A serine at the start of a helix marks this site on a bacterial acyl carrier protein, a family known for carrying acyl chains on an arm attached to that serine. The binder is a nanobody, and numbering is sequential along each chain rather than by an antibody scheme.

Target: MDNIREEIRQYILSQFLPGERSANLQDDTPLLTSGIVDSLGMLRMIGFIEQRFVIEVDAHDATVDNFERIQDIAVFIESKRATRK

Starting nanobody: QVQLVESGGGLVQAGGSLRLSCVVSGSISSVNINGWYRQAPGKQRELVAAISIRGIITYVDSVKGRFTISKDNAKKTVYLQMNSLKPEDTADYFCNLMQFGDELYDVWGQGTQVTVSS

A model of the two together, with the target as the first chain:
Amino acid sequence: MDNIREEIRQYILSQFLPGERSANLQDDTPLLTSGIVDSLGMLRMIGFIEQRFVIEVDAHDATVDNFERIQDIAVFIESKRATRK
Amino acid sequence: QVQLVESGGGLVQAGGSLRLSCVVSGSISSVNINGWYRQAPGKQRELVAAISIRGIITYVDSVKGRFTISKDNAKKTVYLQMNSLKPEDTADYFCNLMQFGDELYDVWGQGTQVTVSS
């Protein structure tokens, strides 16, 4: 069972929002432009994603469009898995 | 066991340059991030620059355009080229390695002092 959104949600809650209620982090909550995940946090999150989902995130992939929301991250991960070589 | 050894710090005039080196030894995870942090007396340690294994780079705003992080994977060495140095860059500079596995694991070097005189 692929539970990408929930895994990303739990990662963000534990690393960037300790003590925050799960309900307050929605799939469409802005992460980067809100400051929840800063630039180092983005690199840390990318490292987690690469390790957990066994994909490669290249520099051109590391954009606000791909990482702004949990829903964006999930779509990005699915795309990388679909084209994995 | 991973170890980090920094070098290249010293005393330099404002406007000058220094190149810091950090040699990484030991068993390194396939997903990792190298970073440089600095700590001035009485202040918290702050990120200066970080680089992922894939070459994704971030800098703190105050050093953008002046500092360049790079790495040589064959030598297991990460560098910080520091140009146009200012007195406010004076700090202990620490190399960091973030390793990814079941949990994030940080390794720190002992630091190298950079002093920028006016």

All structures and binding changes here are computed, and none comes from experiment.

The serine is the target's Ser39, and its helix continues through Leu40, Leu43, Arg44, Ile46, Gly47, Phe48, Glu50 and Gln51. The nanobody meets this helix with Val31 and Ile33 of CDR1, framework Leu47, Ile56 and Thr58 of CDR2, and Met98 and Phe100 of CDR3. Its Arg54 and Ile56 reach the stretch beyond, from the target's Glu56 to Ala62. Each design mutates the running best, initially this nanobody.

## Design 1: positions 51 and 100

What does Ile51→Val + Phe100→Asn do? It is predicted to weaken binding greatly. The binder's Phe100 lies across the target's Arg44, Gly47, Phe48 and Gln51, whereas asparagine only brushes Gln51. Valine also drops a faint contact with the target's Leu43. The missing ring is the likelier cause, though neither mutation is tried alone.

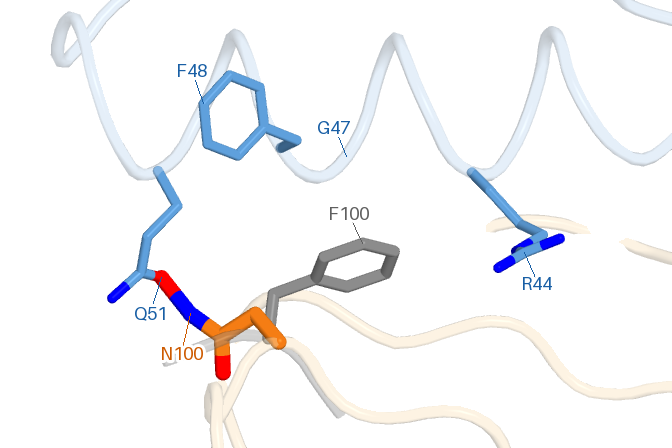
Phe100→Asn beside the target's Arg44, Gly47, Phe48 and Gln51, with the old side chain gray, the new one orange and the target blue. These views use one predicted model apiece and draw its polar contacts as dashes; only those that persist from model to model count as bonds in the text.

## Design 2: positions 100 and 101

How does Phe100→Ser + Gly101→Asn fare? By the model, it is less likely to bind. Asn101 gains a hydrogen bond to the target's Gln51, but Ser100 keeps none of the ring's contacts. One polar bond apparently cannot replace broad packing.

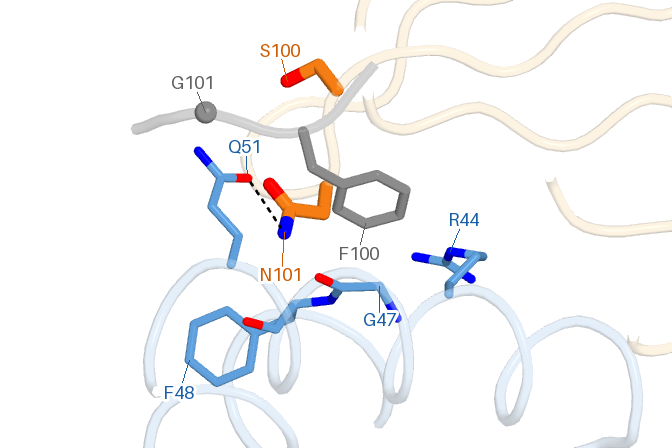
Phe100→Ser + Gly101→Asn near the target's Arg44, Gly47, Phe48 and Gln51.

## Design 3: positions 52 and 54

What follows from Ser52→Asp + Arg54→Leu? The predicted effect is strongly negative, and the model cannot place the binder reliably. Aspartate brings a charge near the target's nonpolar Leu43, while leucine cannot make arginine's salt bridges to the target's Glu50 and Glu56. Either could be responsible.

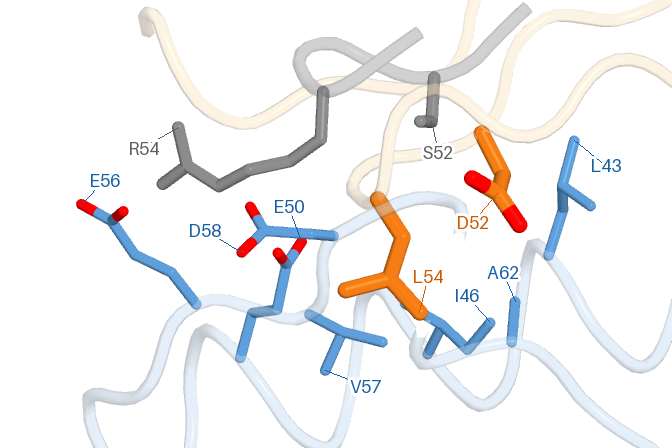
Ser52→Asp + Arg54→Leu overlaid on the earlier pose, near the target's Leu43, Glu50 and Glu56.

## Design 4: position 52

What about Ser52→Phe alone? Predicted binding weakens sharply, with no dependable arrangement of the two chains. Serine only grazes the target's Leu43, but the gap is probably too small for a ring.

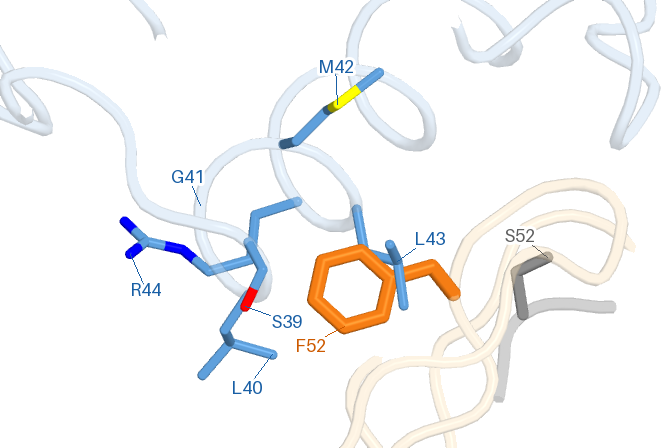
Ser52→Phe overlaid on the earlier pose, near the target's Leu40, Leu43 and Arg44.

## Design 5: position 52

And Ser52→Thr? It is predicted to strengthen binding and becomes the running best. Threonine keeps the hydroxyl and adds one methyl group, turning a glancing touch on the target's Leu43 into steady packing. That methyl seems to fill the gap.

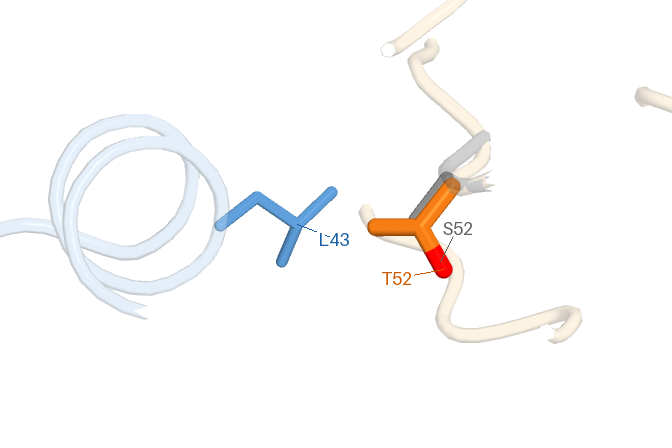
Ser52→Thr beside the target's Leu43.

## Design 6: positions 31 and 54

What does Val31→Phe + Arg54→Lys bring? The model makes binding much less likely. Valine sits against the target's Gly47, Glu50 and Gln51, while phenylalanine meets Ile46 and Gly47. Lysine keeps the salt bridges that arginine now makes to the target's Glu56 and Asp58. The binder's Ile56 and Thr58 both lose packing, perhaps because the bulkier ring shifts the fit.

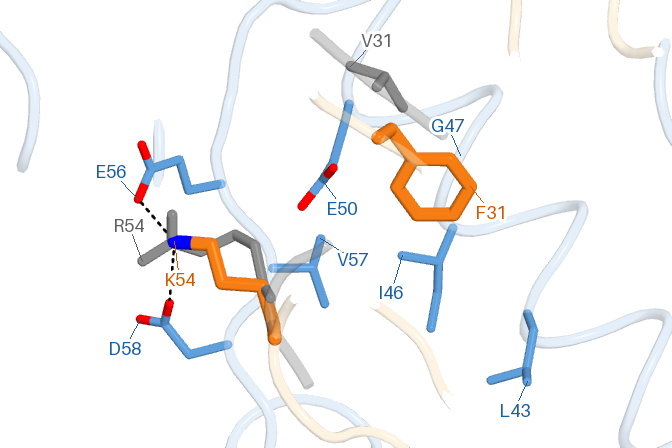
Val31→Phe + Arg54→Lys near the target's Ile46, Gly47, Glu50, Glu56 and Asp58.

## Design 7: position 101

How does Gly101→His compare? Its predicted effect is negative. Like glycine, histidine hardly reaches the target's Gln51, and the binder's Val31 loses its contact there. The added bulk makes no new steady contact and may disturb the loop.

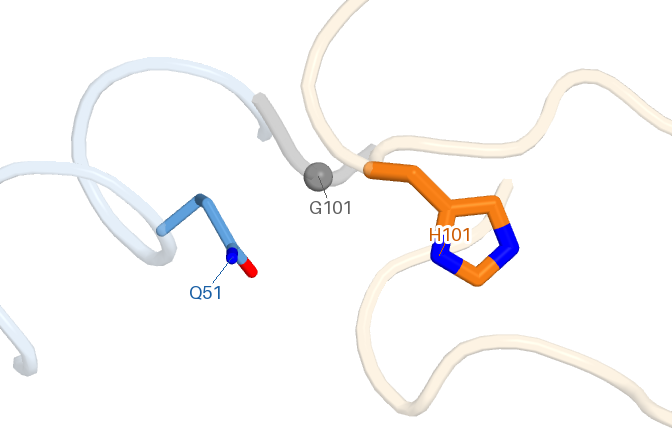
Gly101→His beside the target's Gln51.

## Design 8: positions 54 and 58

What happens with Arg54→Lys + Thr58→Ser? The pair is predicted to weaken binding considerably. Lysine retains the salt bridges to the target's Glu56 and Asp58, and serine still hydrogen-bonds to the target's Ser39 and rests against Leu43. The contacts do not explain this loss.

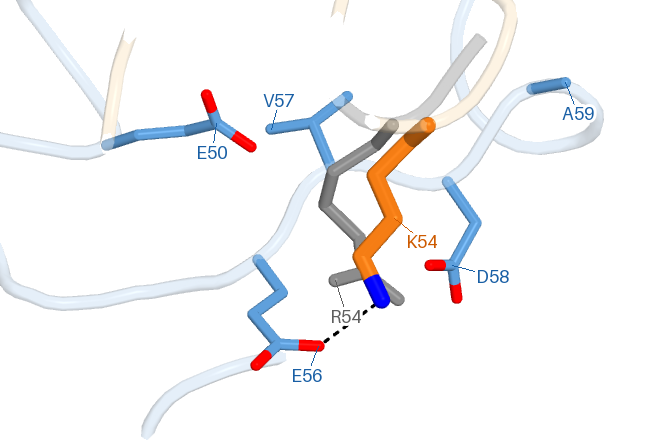
Arg54→Lys near the target's Glu50, Glu56 and Asp58.

## Design 9: positions 33 and 54

Where does Ile33→Lys + Arg54→Leu lead? This design is far less likely to bind, by the model, which finds no convincing complex. Lysine replaces a nonpolar partner of the target's Leu43 with a positive charge near its Arg44, and leucine gives up the salt bridges. Their effects cannot be separated.

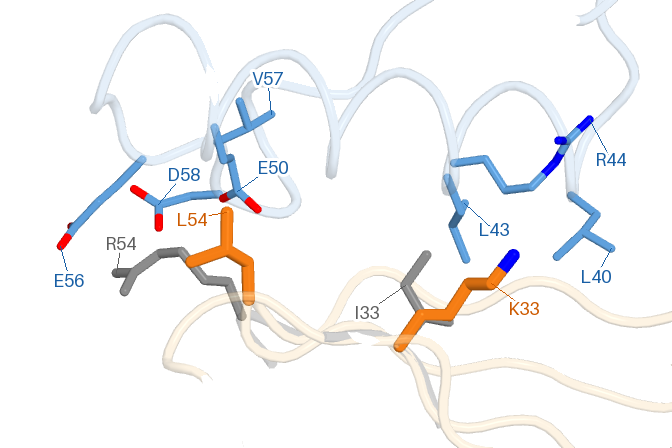
Ile33→Lys + Arg54→Leu overlaid on the earlier pose, near the target's Leu43, Arg44, Glu56 and Asp58.

## Design 10: positions 31 and 100

What comes of Val31→Thr + Phe100→Tyr? Binding is predicted to weaken. Threonine keeps only the target's Gly47, losing Glu50 and Gln51, while tyrosine keeps Phe48 and Gln51 but leaves Arg44 and Gly47. Both mutations add a hydroxyl, which may suit this closely packed face poorly.

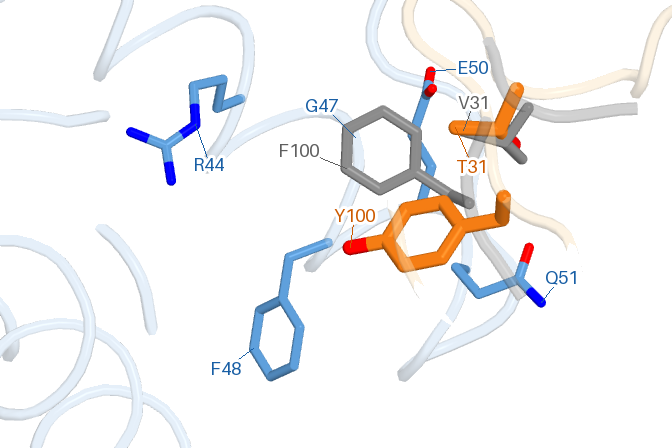
Val31→Thr + Phe100→Tyr near the target's Arg44, Gly47, Phe48, Glu50 and Gln51.

## Design 11: position 58

What is the effect of Thr58→Gly? The model predicts much weaker binding. Threonine hydrogen-bonds to the target's Ser39 and packs against it and Leu43, whereas glycine merely skims Leu40 and Leu43. Removing the side chain probably leaves this end of the helix uncovered.

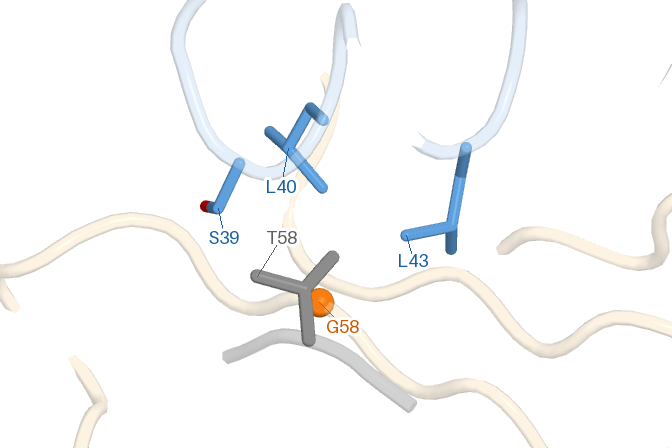
Thr58→Gly near the target's Ser39, Leu40 and Leu43.

## Design 12: positions 52 and 100

How does Thr52→Pro + Phe100→Leu turn out? The predicted effect is heavily negative, and the binder's placement becomes uncertain. Proline may distort CDR2 beside the target's Leu43, and leucine lacks the flat face that covers the target's Gly47. Either or both could matter.

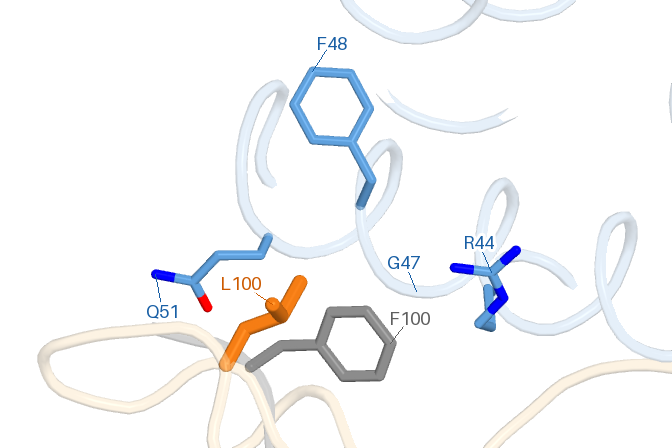
Phe100→Leu overlaid on the earlier pose, near the target's Arg44, Gly47, Phe48 and Gln51.

## Design 13: positions 54 and 98

What does Arg54→Gly + Met98→Glu do? The predicted effect is positive, and both mutations join Thr52 in the running best. Methionine only packs against the target's Arg44, whereas glutamate also forms a salt bridge with it. Gly54 trades arginine's salt bridges for a backbone-to-backbone hydrogen bond with the target's Ala59.

The binder's Ile33 also gains contact with Arg44, though its Thr58 loses the hydrogen bond to Ser39 and its Val31 leaves Gln51. Charge pairing and a closer backbone approach may both help, but neither is isolated.

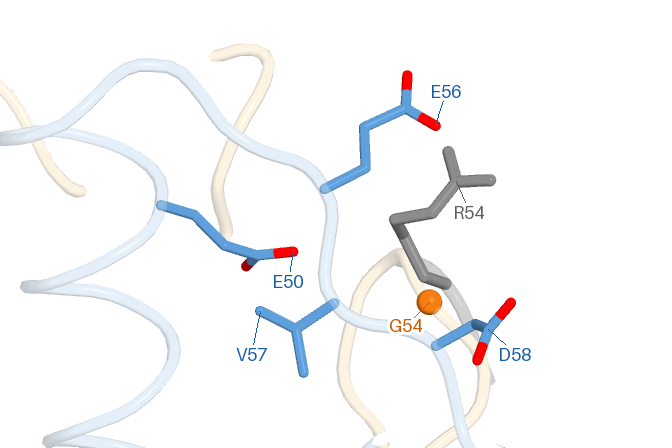
Arg54→Gly near the target's Glu50, Glu56, Val57 and Asp58.

## Design 14: position 52

How does Thr52→Leu perform? It is predicted to weaken binding severely. Leucine packs against the target's Ile46 instead of Leu43. As with phenylalanine, the side chain seems too large for the space threonine fills.

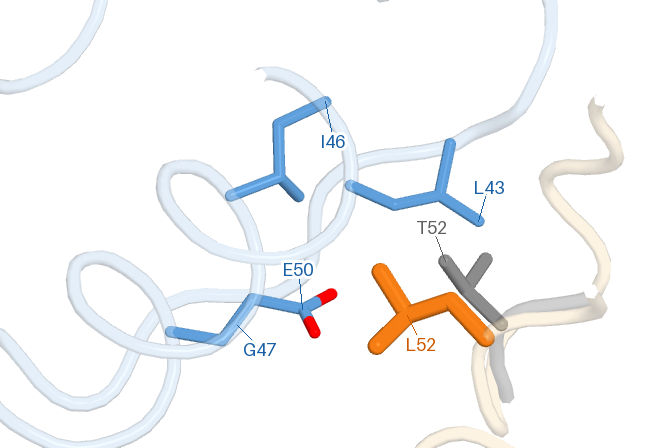
Thr52→Leu near the target's Leu43 and Ile46.

## Design 15: positions 52 and 55

What about Thr52→Val + Gly55→Ser? Binding becomes far less likely, by the model, and no trustworthy complex emerges. Valine matches threonine's size beside the target's Leu43 but lacks its hydroxyl, and serine adds a side chain near the target's Ala59. The hydroxyl at 52 may matter, though the pairing leaves that open.

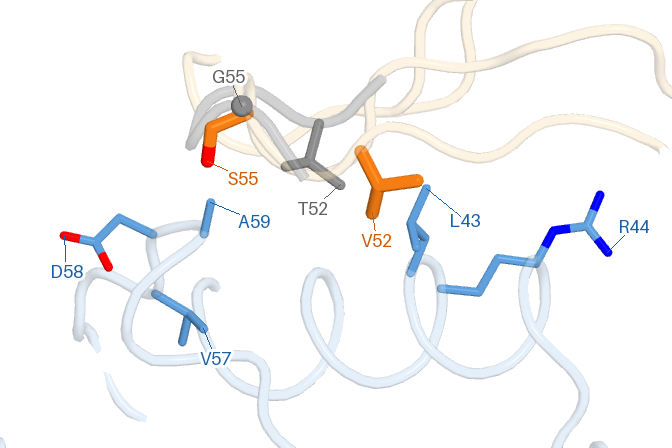
Thr52→Val + Gly55→Ser overlaid on the earlier pose, near the target's Leu43 and Ala59.

## Design 16: positions 53 and 55

What results from Ile53→Val + Gly55→Ala? The model predicts stronger binding, so both enter the running best. Valine loses a marginal contact with the target's Glu50, and alanine, like glycine, only brushes the target's Ala59. These contacts do not account for the gain, which might reflect a steadier CDR2 loop.

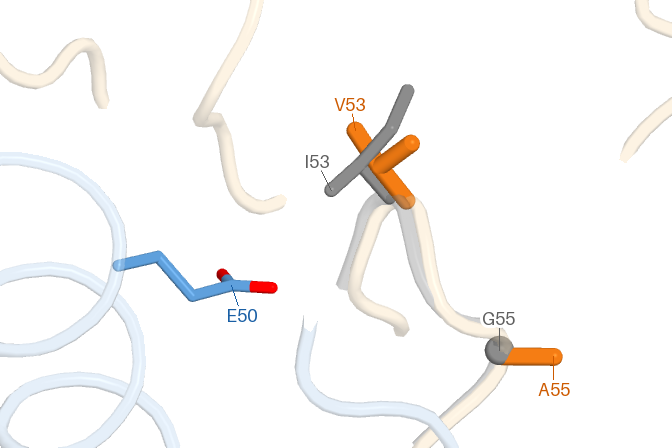
Ile53→Val + Gly55→Ala near the target's Glu50.

## Design 17: position 50

How does Ala50→Trp fare? The predicted effect is strongly negative, with no reliable placement on the target. Alanine lightly touches the target's Leu40 and Leu43, and tryptophan probably needs far more room than they leave.

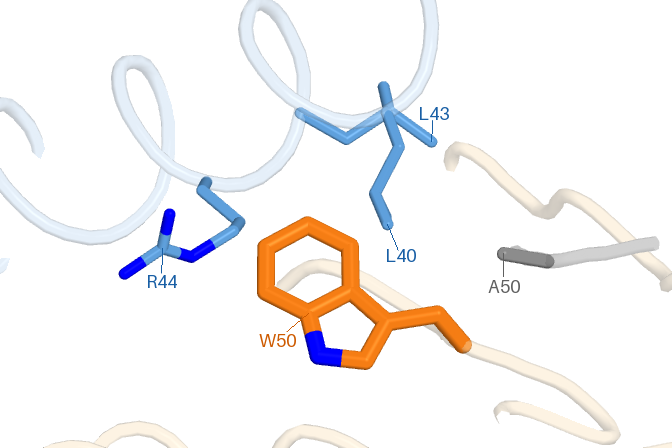
Ala50→Trp overlaid on the earlier pose, near the target's Leu40, Leu43 and Arg44.

## What this target wants

Design 16 is the best overall, carrying Ser52→Thr + Ile53→Val + Arg54→Gly + Gly55→Ala + Met98→Glu. It has a confidently modelled interface and is predicted to be much more likely to bind than the starting nanobody.

Final nanobody: QVQLVESGGGLVQAGGSLRLSCVVSGSISSVNINGWYRQAPGKQRELVAAITVGAIITYVDSVKGRFTISKDNAKKTVYLQMNSLKPEDTADYFCNLEQFGDELYDVWGQGTQVTVSS

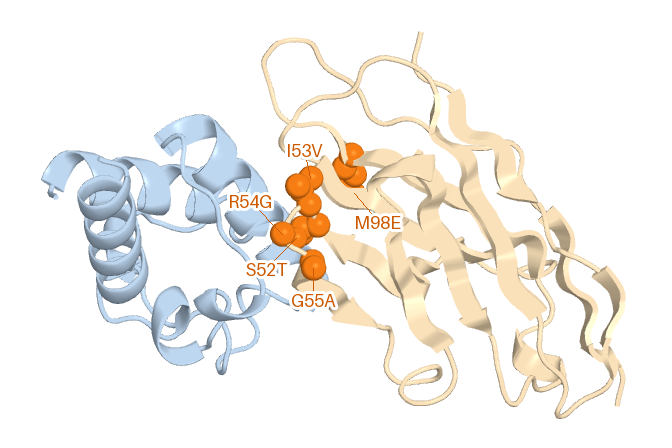
The final complex, with the target pale blue, the binder pale orange and side chains that differ from the start as orange spheres.

The predictions favor close, mostly nonpolar packing along the target's helix. Its Leu43 is the hub, surrounded by the binder's Ile33, Thr52, Ile56 and Thr58, with threonine the best residue tried at 52 and 58. The binder's Ile56 also reaches the target's Ile46, Val57, Asp58 and Ala62, and its Leu47 covers the target's Leu40, though neither binder residue is mutated here.

Farther along, the model favors compact Val31 and flat Phe100 over the target's Gly47. Every design replacing either does worse, although each includes a second mutation. As a pair, Glu98 and Gly54 are also favored, offering a negative charge to the target's Arg44 and a backbone hydrogen bond to its Ala59. Val53 and Ala55 likewise improve predicted binding together.

The predictions argue against bulky side chains at binder positions 50 and 52, histidine at 101 and glycine at 58. Where a binder residue only grazes this target, the room left may be enough for a methyl group and little more.